Biochemist: What are the sequences?

Structural biologist: The target is a bacterial DUF4864 domain-containing protein: MTCTPLPTTTASTGVKCRSAVALFVALGFTAAPVAMPTDAHAAREAHIEAEQKAASVAHHDLVAIQQVIREQMAAFSADDAQAAFKYATPMVQKRFGNADKFFAMVKTGYAPLYRARMVSFHLAKPDRGNEDAIIQSVIIQGPTGLLVNALYRMVRMDGGEWRIAGCVLRQSEEMAL

The starting antibody Fv is: VH: QVQLVQSGAEVKKPGSSVKVSCKASGGSLIDIDISWVRQAPGQGLEWMGWIDPFFNLENYAQKFQGRVIITADESSNTAYMELNSLKSEDTAVYYCAKFNNPGGGPFVSLEEGALDIWGQGTMVTVSS VL: DIVLTQTPLSLPVSLGDQASISCRSSQSVLDFNGINVLHWYLQKPGQSPKLLIYKASNRASGVPDRFSGSGSGTDFTLKISRVEAEDLGVYFCSQSLSSGSHTFGAGTKLELK

In silico complex, binder last:
């Protein structure tokens, strides 16, 4: 077993206990959590807090990323293969060769994306610490009503725009709404 | 056409670890989802887990959680499966196999894939 | 976990016979694309498994048309219209639906009488 401890890069100088204490409003759990039995508990919470902070994505990037995903899905619903294809990275575009091949693949392998009923954006984080490559989690309700989880790999282009480098779908686990 | 070549047979003592390699050729590992499957002598096939290097995702069968680590090294085009705390019942042939996914890499459905290209297998024998 | 039950576990045949192997899933293997993600493999002695049929009914490249797969949901069948010597070995069904689990049937040994 070889764990590659990313903590060395994340745990260095940036770890502070106090910053996301808003979560610990849950720590306002009660005075009891404040009186936790050991320093190890406090250190663990500080580490978790720092990791969450380091994994965050700037709000303006989230807005841009989510807009790209919504616009591509709108293009699928409009049967506009060319418009949908423009949101893919040049590498994906080269791989498929043309928009019609790309759109045909989406209809057969990504059926929930074609005329989806609902889209809900969830956690987004940098891929392996790269702020120019964001993994955006999305819950999609397809046209039949079935829920799927999607992970979009979003890449920032040289001009600053975000494009879709890839998408994987998994059947959603049952969700309590 | 993608081909998968595995490392050679190994004999291990109980409590030790083994790391089996699976080198891909005819395609880039970043675009290849790899599953690991084992077969104890005279027994059926048992799925252990998979890795998707493009999305940096892995998943393990519940039986192997905590003992198996599946990794990919894109620079050497090689996937690895490491199994820790070996027991005699871990004696088996270990296979790596490639998913037959539409689109490959960037656009995959993890549920659709069949295993279309298999490595030759690596015998791991665990004995005192 | 999805359990796949193959019957029979041993299938003695004469060359030229028709053979039929059943795979039953404990729950539907229909995925979000409307596809039955149930596959068939042949393992000959001393060899790695080879894909025969994917997504219930599609023959893999190089697989003769005497092999056919059918079924949906929970009940699947592999048929061999005329068994040849190179068809002998162990047949496994497999499902790939659950993102947390891929499972195999126990196998059916196709062997000469």
């Amino acid at each position: 077993m070889t764990c590659t401890p990313l903590p060395t890069t994340t745990a260095s100088t940036g770890v502070k206990c106090r910053s996301a204490v808003a979560l610990f409003v849950a720590l306002g759990f009660t005075a009891a959590p404040v009186a936790m039995p050991t320093d190890a508990h406090a250190a663990r919470e500080a580490h978790i807090e720092a990791e969450q902070k380091a994994a965050s994505v700037a709000h303006h990037d989230l807005v841009a990323i989510q807009q790209v995903i919504r616009e591509q899905m709108a293009a699928f619903s409009a049967d506009d293969a060319q418009a949908a294809f423009k949101y893919a990275t040049p590498m994906v575009q080269k791989r498929f060769g043309n928009a019609d091949k790309f759109f045909a693949m989406v209809k057969t392998g990504y059926a929930p994306l074609y005329r989806a009923r609902m889209v809900s954006f969830h956690l987004a984080k940098p891929d392996r610490g790269n702020e120019d490559a964001i993994i955006q989690s999305v819950i999609i309700q397809g046209p039949t009503g079935l829920l799927v989880n999607a992970l979009y790999r979003m890449v920032r282009m040289d001009g600053g725009e975000w494009r879709i480098a890839g998408c994987v779908l998994r059947q959603s686990e049952e969700m309590a709404l | 056409q993608v081909q998968l070549v595995q490392s050679g047979a190994e004999v291990k003592k109980p409590g030790s670890s083994v790391k089996v390699s699976c080198k891909a050729s005819g395609g880039s590992l970043i675009d290849i989802d790899i599953s690991w499957v084992r077969q104890a002598p005279g027994q059926g096939l048992e799925w252990m887990g998979w890795i998707d290097p493009f999305f940096n995702l892995e998943n393990y069968a519940q039986k192997f959680q905590g003992r198996v680590i599946i990794t990919a090294d894109e620079s050497s085009n090689t996937a690895y499966m490491e199994l820790n705390s070996l027991k005699s019942e871990d004696t088996a042939v270990y296979y790596c196999a490639k998913f037959n996914n539409p689109g490959g890499g960037p656009f995959v459905s993890l549920e659709e894939g069949a295993l279309d290209i298999w490595g030759q297998g690596t015998m791991v024998t665990v004995s005192s | 976990d999805i359990v796949l039950t193959q019957t029979p576990l041993s299938l003695p045949v004469s060359l030229g016979d028709q053979a039929s192997i059943s795979c039953r899933s404990s729950q539907s293997v229909l995925d979000f694309n409307g596809i039955n993600v149930l596959h068939w493999y042949l393992q000959k002695p001393g060899q790695s498994p080879k894909l025969l049929i994917y997504k219930a009914s599609n023959r893999a490249s190089g697989v003769p048309d005497r092999f056919s797969g059918s079924g949906s949901g929970t009940d699947f069948t592999l048929k061999i219209s005329r068994v040849e010597a190179e068809d002998l070995g162990v047949y496994f069904c497999s499902q790939s639906l659950s993102s947390g689990s891929h499972t195999f049937g126990a196998g059916t040994k196709l062997e000469l009488k």

Biochemist: And the site?

Structural biologist: CDR-H3 lies between the target's helices and a strand, with H:F107 against V92, F96, F102, M105 and Y110. H:F55 and L:F32 cover neighboring patches. H: and L: mark the antibody chains, each numbered sequentially; unprefixed residues are the target's. All structures and outcomes here are computed, not measured.

Biochemist: What does H:F54Y/H:F55L do to binding?

Structural biologist: Decline, predicted to be large. In CDR-H2, tyrosine hydrogen-bonds to the A165 backbone but leaves R153, while leucine loses L151, G166 and C167. The pose shifts. Leucine may be too small to replace the ring.

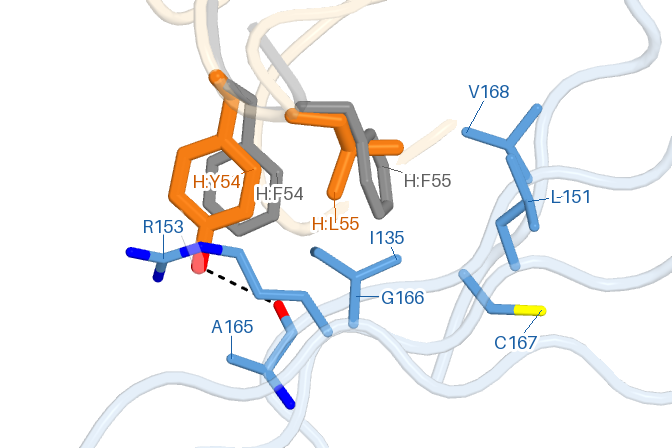
H:F54Y/H:F55L near R153, A165 and C167, with old side chains gray, new ones orange and target residues blue. Dashes in these pictures mark polar contacts in a single prediction; the text counts only contacts that most of the models share.

Biochemist: How would you rate H:F55I/H:F107R?

Structural biologist: Very harmful, most likely. The complex cannot be modelled reliably. Both rings go, and arginine brings charge to a largely hydrophobic pocket, a plausible cause.

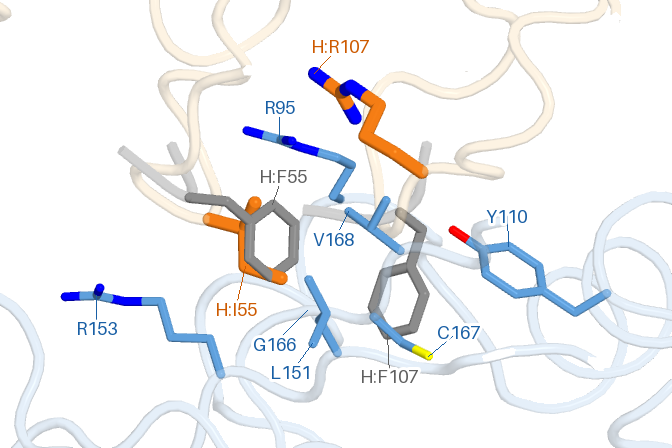
H:F55I/H:F107R near Y110, L151 and C167.

Biochemist: Does H:G103F/H:S109V make the antibody stick better?

Structural biologist: Yes, predicted binding improves. Both original CDR-H3 residues only graze the target. Now phenylalanine meets F96 and M105, its backbone bonding to R95, and valine meets Y110. The pose shifts, and H:V108 and H:L110 gain backbone bonds with L169. Extra nonpolar burial and strand pairing probably both help. This becomes the parent sequence.

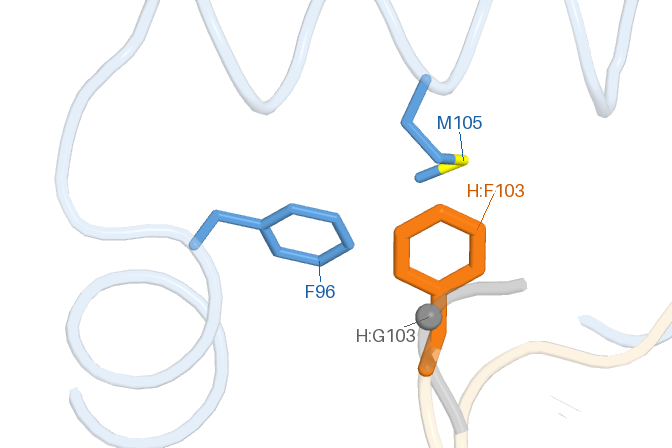
H:G103F beside F96 and M105.

Biochemist: What is the consequence of H:P53S/L:L97Y?

Structural biologist: A predicted decline. Tyrosine reaches from CDR-L3 to hydrogen-bond with Q171, where leucine had no stable contact. But serine loses proline's backbone bond to R128, and in the shifted pose H:L110 releases L169 and R170. Those losses seem to outweigh the gain.

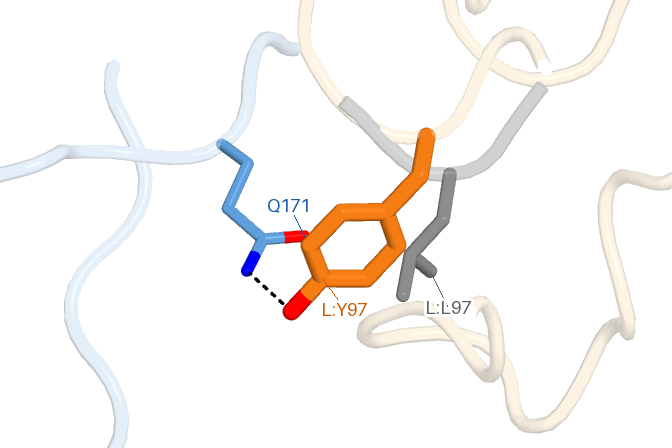
L:L97Y beside Q171.

Biochemist: Your rating for H:L29I/L:I35V?

Structural biologist: Beneficial, most likely, and both enter the parent sequence. The contacts don't explain it: H:29 stays off the target, L:35 loses a faint touch with T108, and H:F103 loses its bond to R95.

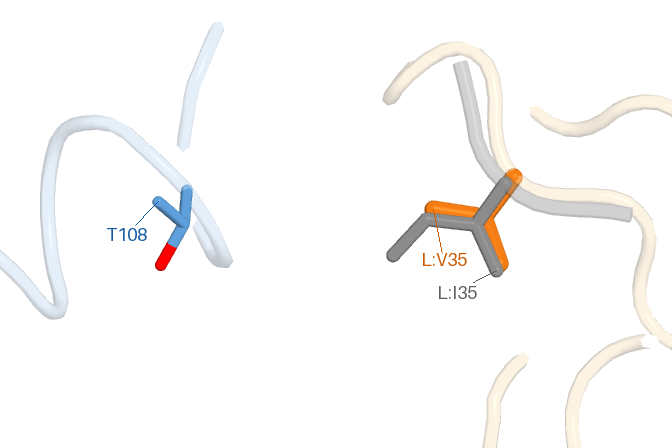
L:I35V near T108.

Biochemist: Does H:P106F/L:S99G strengthen binding?

Structural biologist: No, predicted binding worsens. Phenylalanine keeps the backbone bond with C167 but trades R95 for M91, and glycine drops serine's slight contact with R170. Either could matter, despite small gains elsewhere.

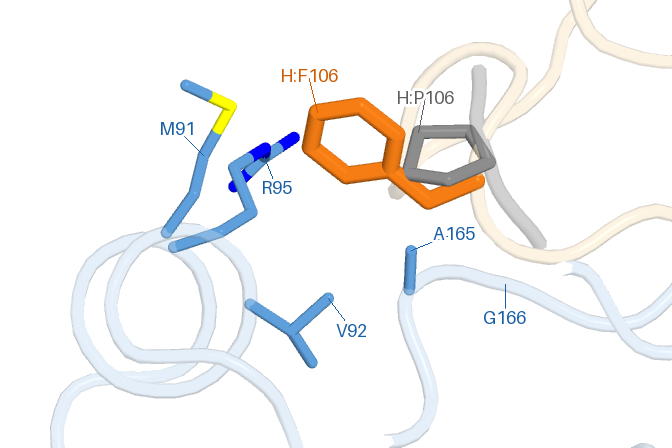
H:P106F near M91 and R95.

Biochemist: Your short verdict on H:G105D/H:V108D?

Structural biologist: A steep predicted decline, with no dependable pose. H:G105 only brushed R95, but H:V108 lay against V168, its backbone bonded to Y110, C167 and L169. Burying a carboxylate there would probably be costly.

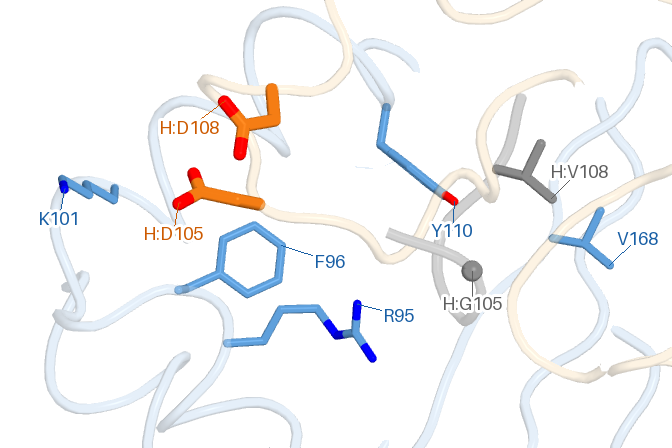
H:G105D/H:V108D laid onto the earlier pose, near R95, Y110 and V168.

Biochemist: How does H:P53D/H:G105S rate?

Structural biologist: Harmful, most likely. Aspartate keeps the backbone bond to R128 and adds a salt bridge, while serine still only brushes R95. However, H:F54 loses R128, H:F55 loses I135 and H:V109 loses L169. Perhaps the loops need proline's rigidity or glycine's freedom.

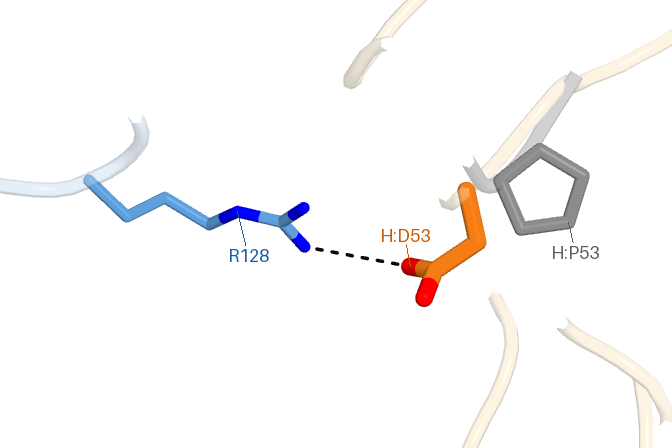
H:P53D beside R128.

Biochemist: Is binding tighter with H:F103G/H:V108L?

Structural biologist: No, it is predicted to be far weaker. Leucine keeps valine's contacts, but glycine gives up the packing against F96 and M105. That bare patch is the visible loss, though leucine's bulk could contribute.

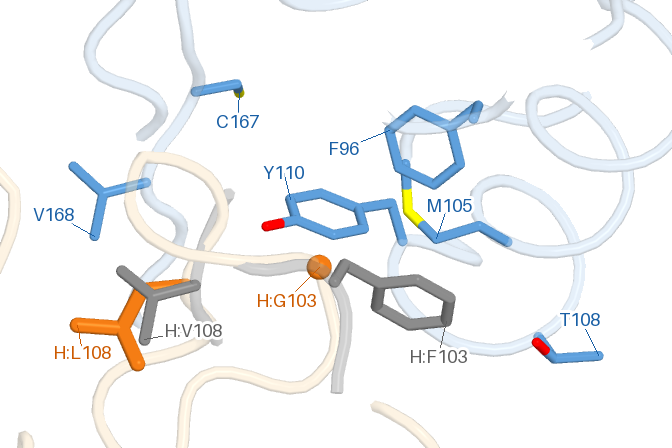
H:F103G/H:V108L near F96, M105 and V168.

Biochemist: Briefly, what follows from L:F32L/L:N33G?

Structural biologist: A large predicted decline, without a trustworthy pose. In CDR-L1, L:F32 spanned P112, V148 and L169 through Q171, and L:N33 hydrogen-bonded to the G109 and A111 backbone. Shrinking both probably removes an anchor.

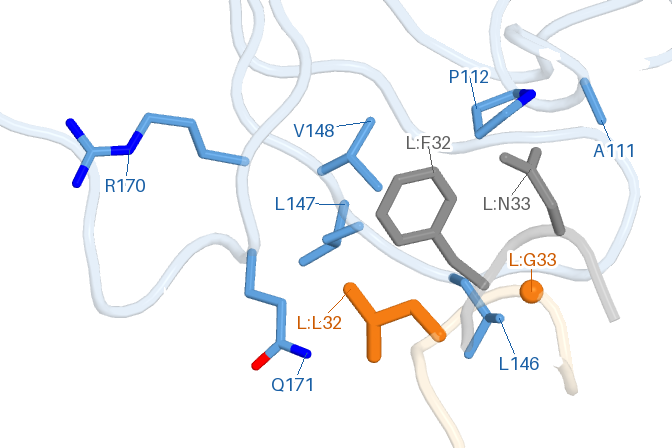
L:F32L/L:N33G near A111, P112, V148 and R170.

Biochemist: How do you rate H:F103G/H:F107W?

Structural biologist: Harmful, most likely. Glycine again leaves F96 and M105. Tryptophan stays in the pocket and gains a backbone bond to Y110, but loses V92 and F96. The larger ring apparently cannot compensate.

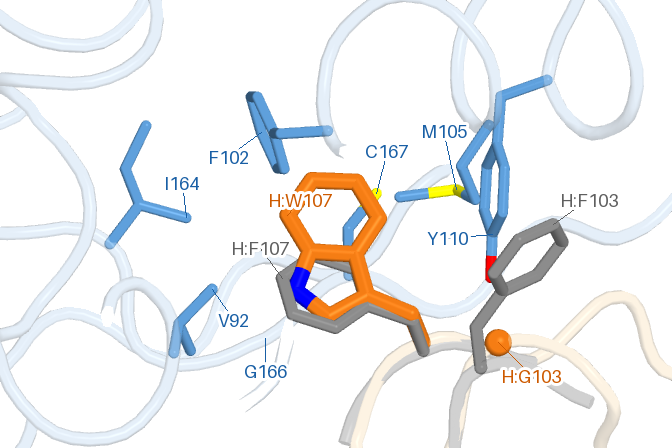
H:F103G/H:F107W near V92, F102, M105 and Y110.

Biochemist: Does H:D52L/H:N56G help it stick?

Structural biologist: Yes, predicted binding improves, and both join the parent sequence. Aspartate had no stable contact, whereas leucine meets V168, plausibly a better match for that nonpolar side chain. Glycine skims R128 as asparagine did. H:V109 gains G109 and H:E111 packs against Q171, although H:F55 and H:L57 leave L151.

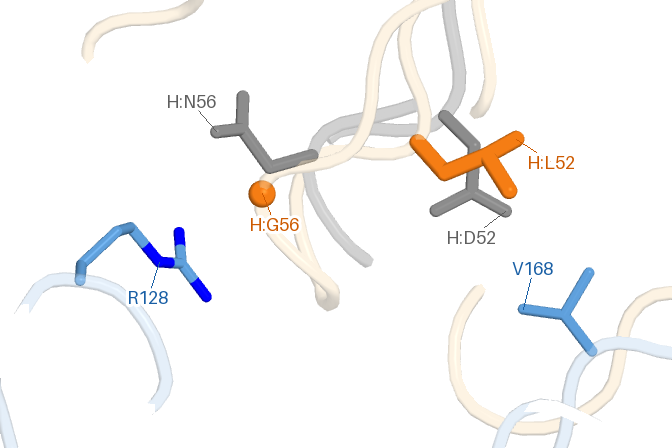
H:D52L/H:N56G near V168 and R128.

Biochemist: A verdict on H:P106F/H:V108T?

Structural biologist: Neutral, by prediction, so the parent sequence stays. Phenylalanine now reaches M91 while keeping R95, and threonine, shaped like valine, preserves the bonds to Y110, C167 and L169. The backbone pairing seems to matter more than these particular side chains.

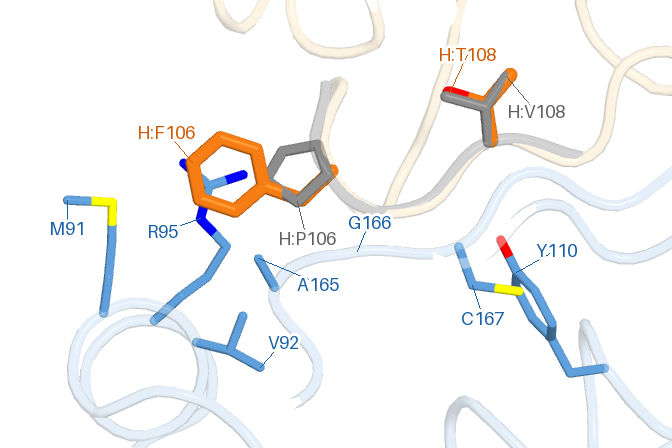
H:P106F/H:V108T near M91, R95, Y110 and C167.

Biochemist: And your rating of H:F103E/L:N33L?

Structural biologist: Neutral, most likely, and not kept. Glutamate loses the backbone bond to R95 but still lies against F96 and M105, suggesting that reach matters more than aromaticity. Leucine exchanges asparagine's hydrogen bonds for contact with P112.

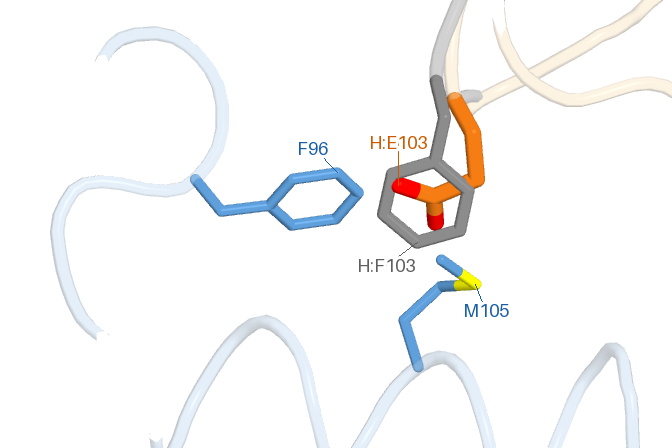
H:F103E beside F96 and M105.

Biochemist: Does H:F55M/H:L110I improve binding?

Structural biologist: No, predicted binding falls. Isoleucine keeps leucine's contacts with V168, L169 and R170. Methionine gains L151 but loses G166 and C167, which hints that a flat ring suits this strand.

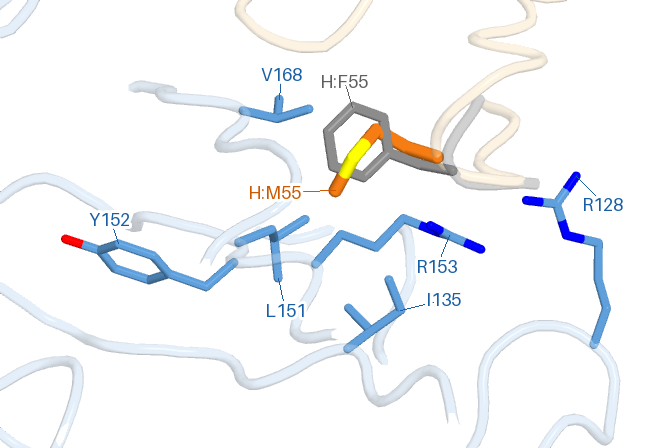
H:F55M near L151, R153 and V168, with the old binder laid onto the new pose.

Biochemist: Which design comes out best?

Structural biologist: The one carrying H:L29I/H:D52L/H:N56G/H:G103F/H:S109V/L:I35V. It has a confidently modelled interface and far better predicted binding than the start: VH: QVQLVQSGAEVKKPGSSVKVSCKASGGSIIDIDISWVRQAPGQGLEWMGWILPFFGLENYAQKFQGRVIITADESSNTAYMELNSLKSEDTAVYYCAKFNNPFGGPFVVLEEGALDIWGQGTMVTVSS VL: DIVLTQTPLSLPVSLGDQASISCRSSQSVLDFNGVNVLHWYLQKPGQSPKLLIYKASNRASGVPDRFSGSGSGTDFTLKISRVEAEDLGVYFCSQSLSSGSHTFGAGTKLELK

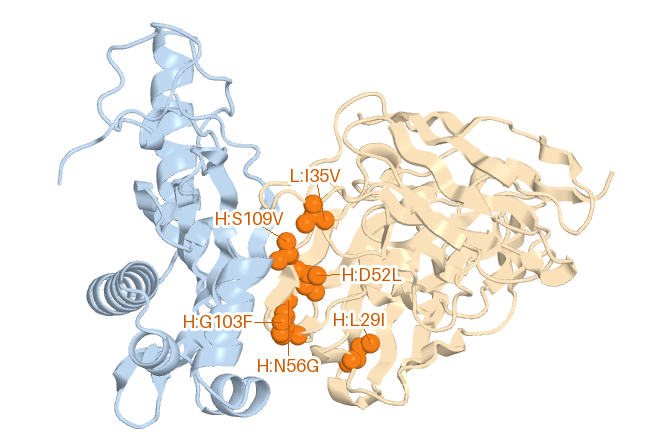
The final complex, target pale blue and binder pale orange, with changed side chains as orange spheres.

Biochemist: So what does this target want?

Structural biologist: The predictions favor CDR-H3 pairing its backbone with C167 and L169, framed by phenylalanines: H:F107 in the helical pocket, H:F55 over G166 and C167, and L:F32 between P112 and the strand. They favor nonpolar side chains at H:52 and H:109, one long enough to reach F96 and M105 at H:103, and a compact, uncharged one at H:108.

They disfavor charge at H:107 or H:108, glycine at H:103, aliphatic replacements for H:F55, and changing H:P53 or H:G105. New hydrogen bonds or salt bridges do not rescue designs that lose existing contacts. Every trial pairs substitutions, so these individual preferences remain inferences.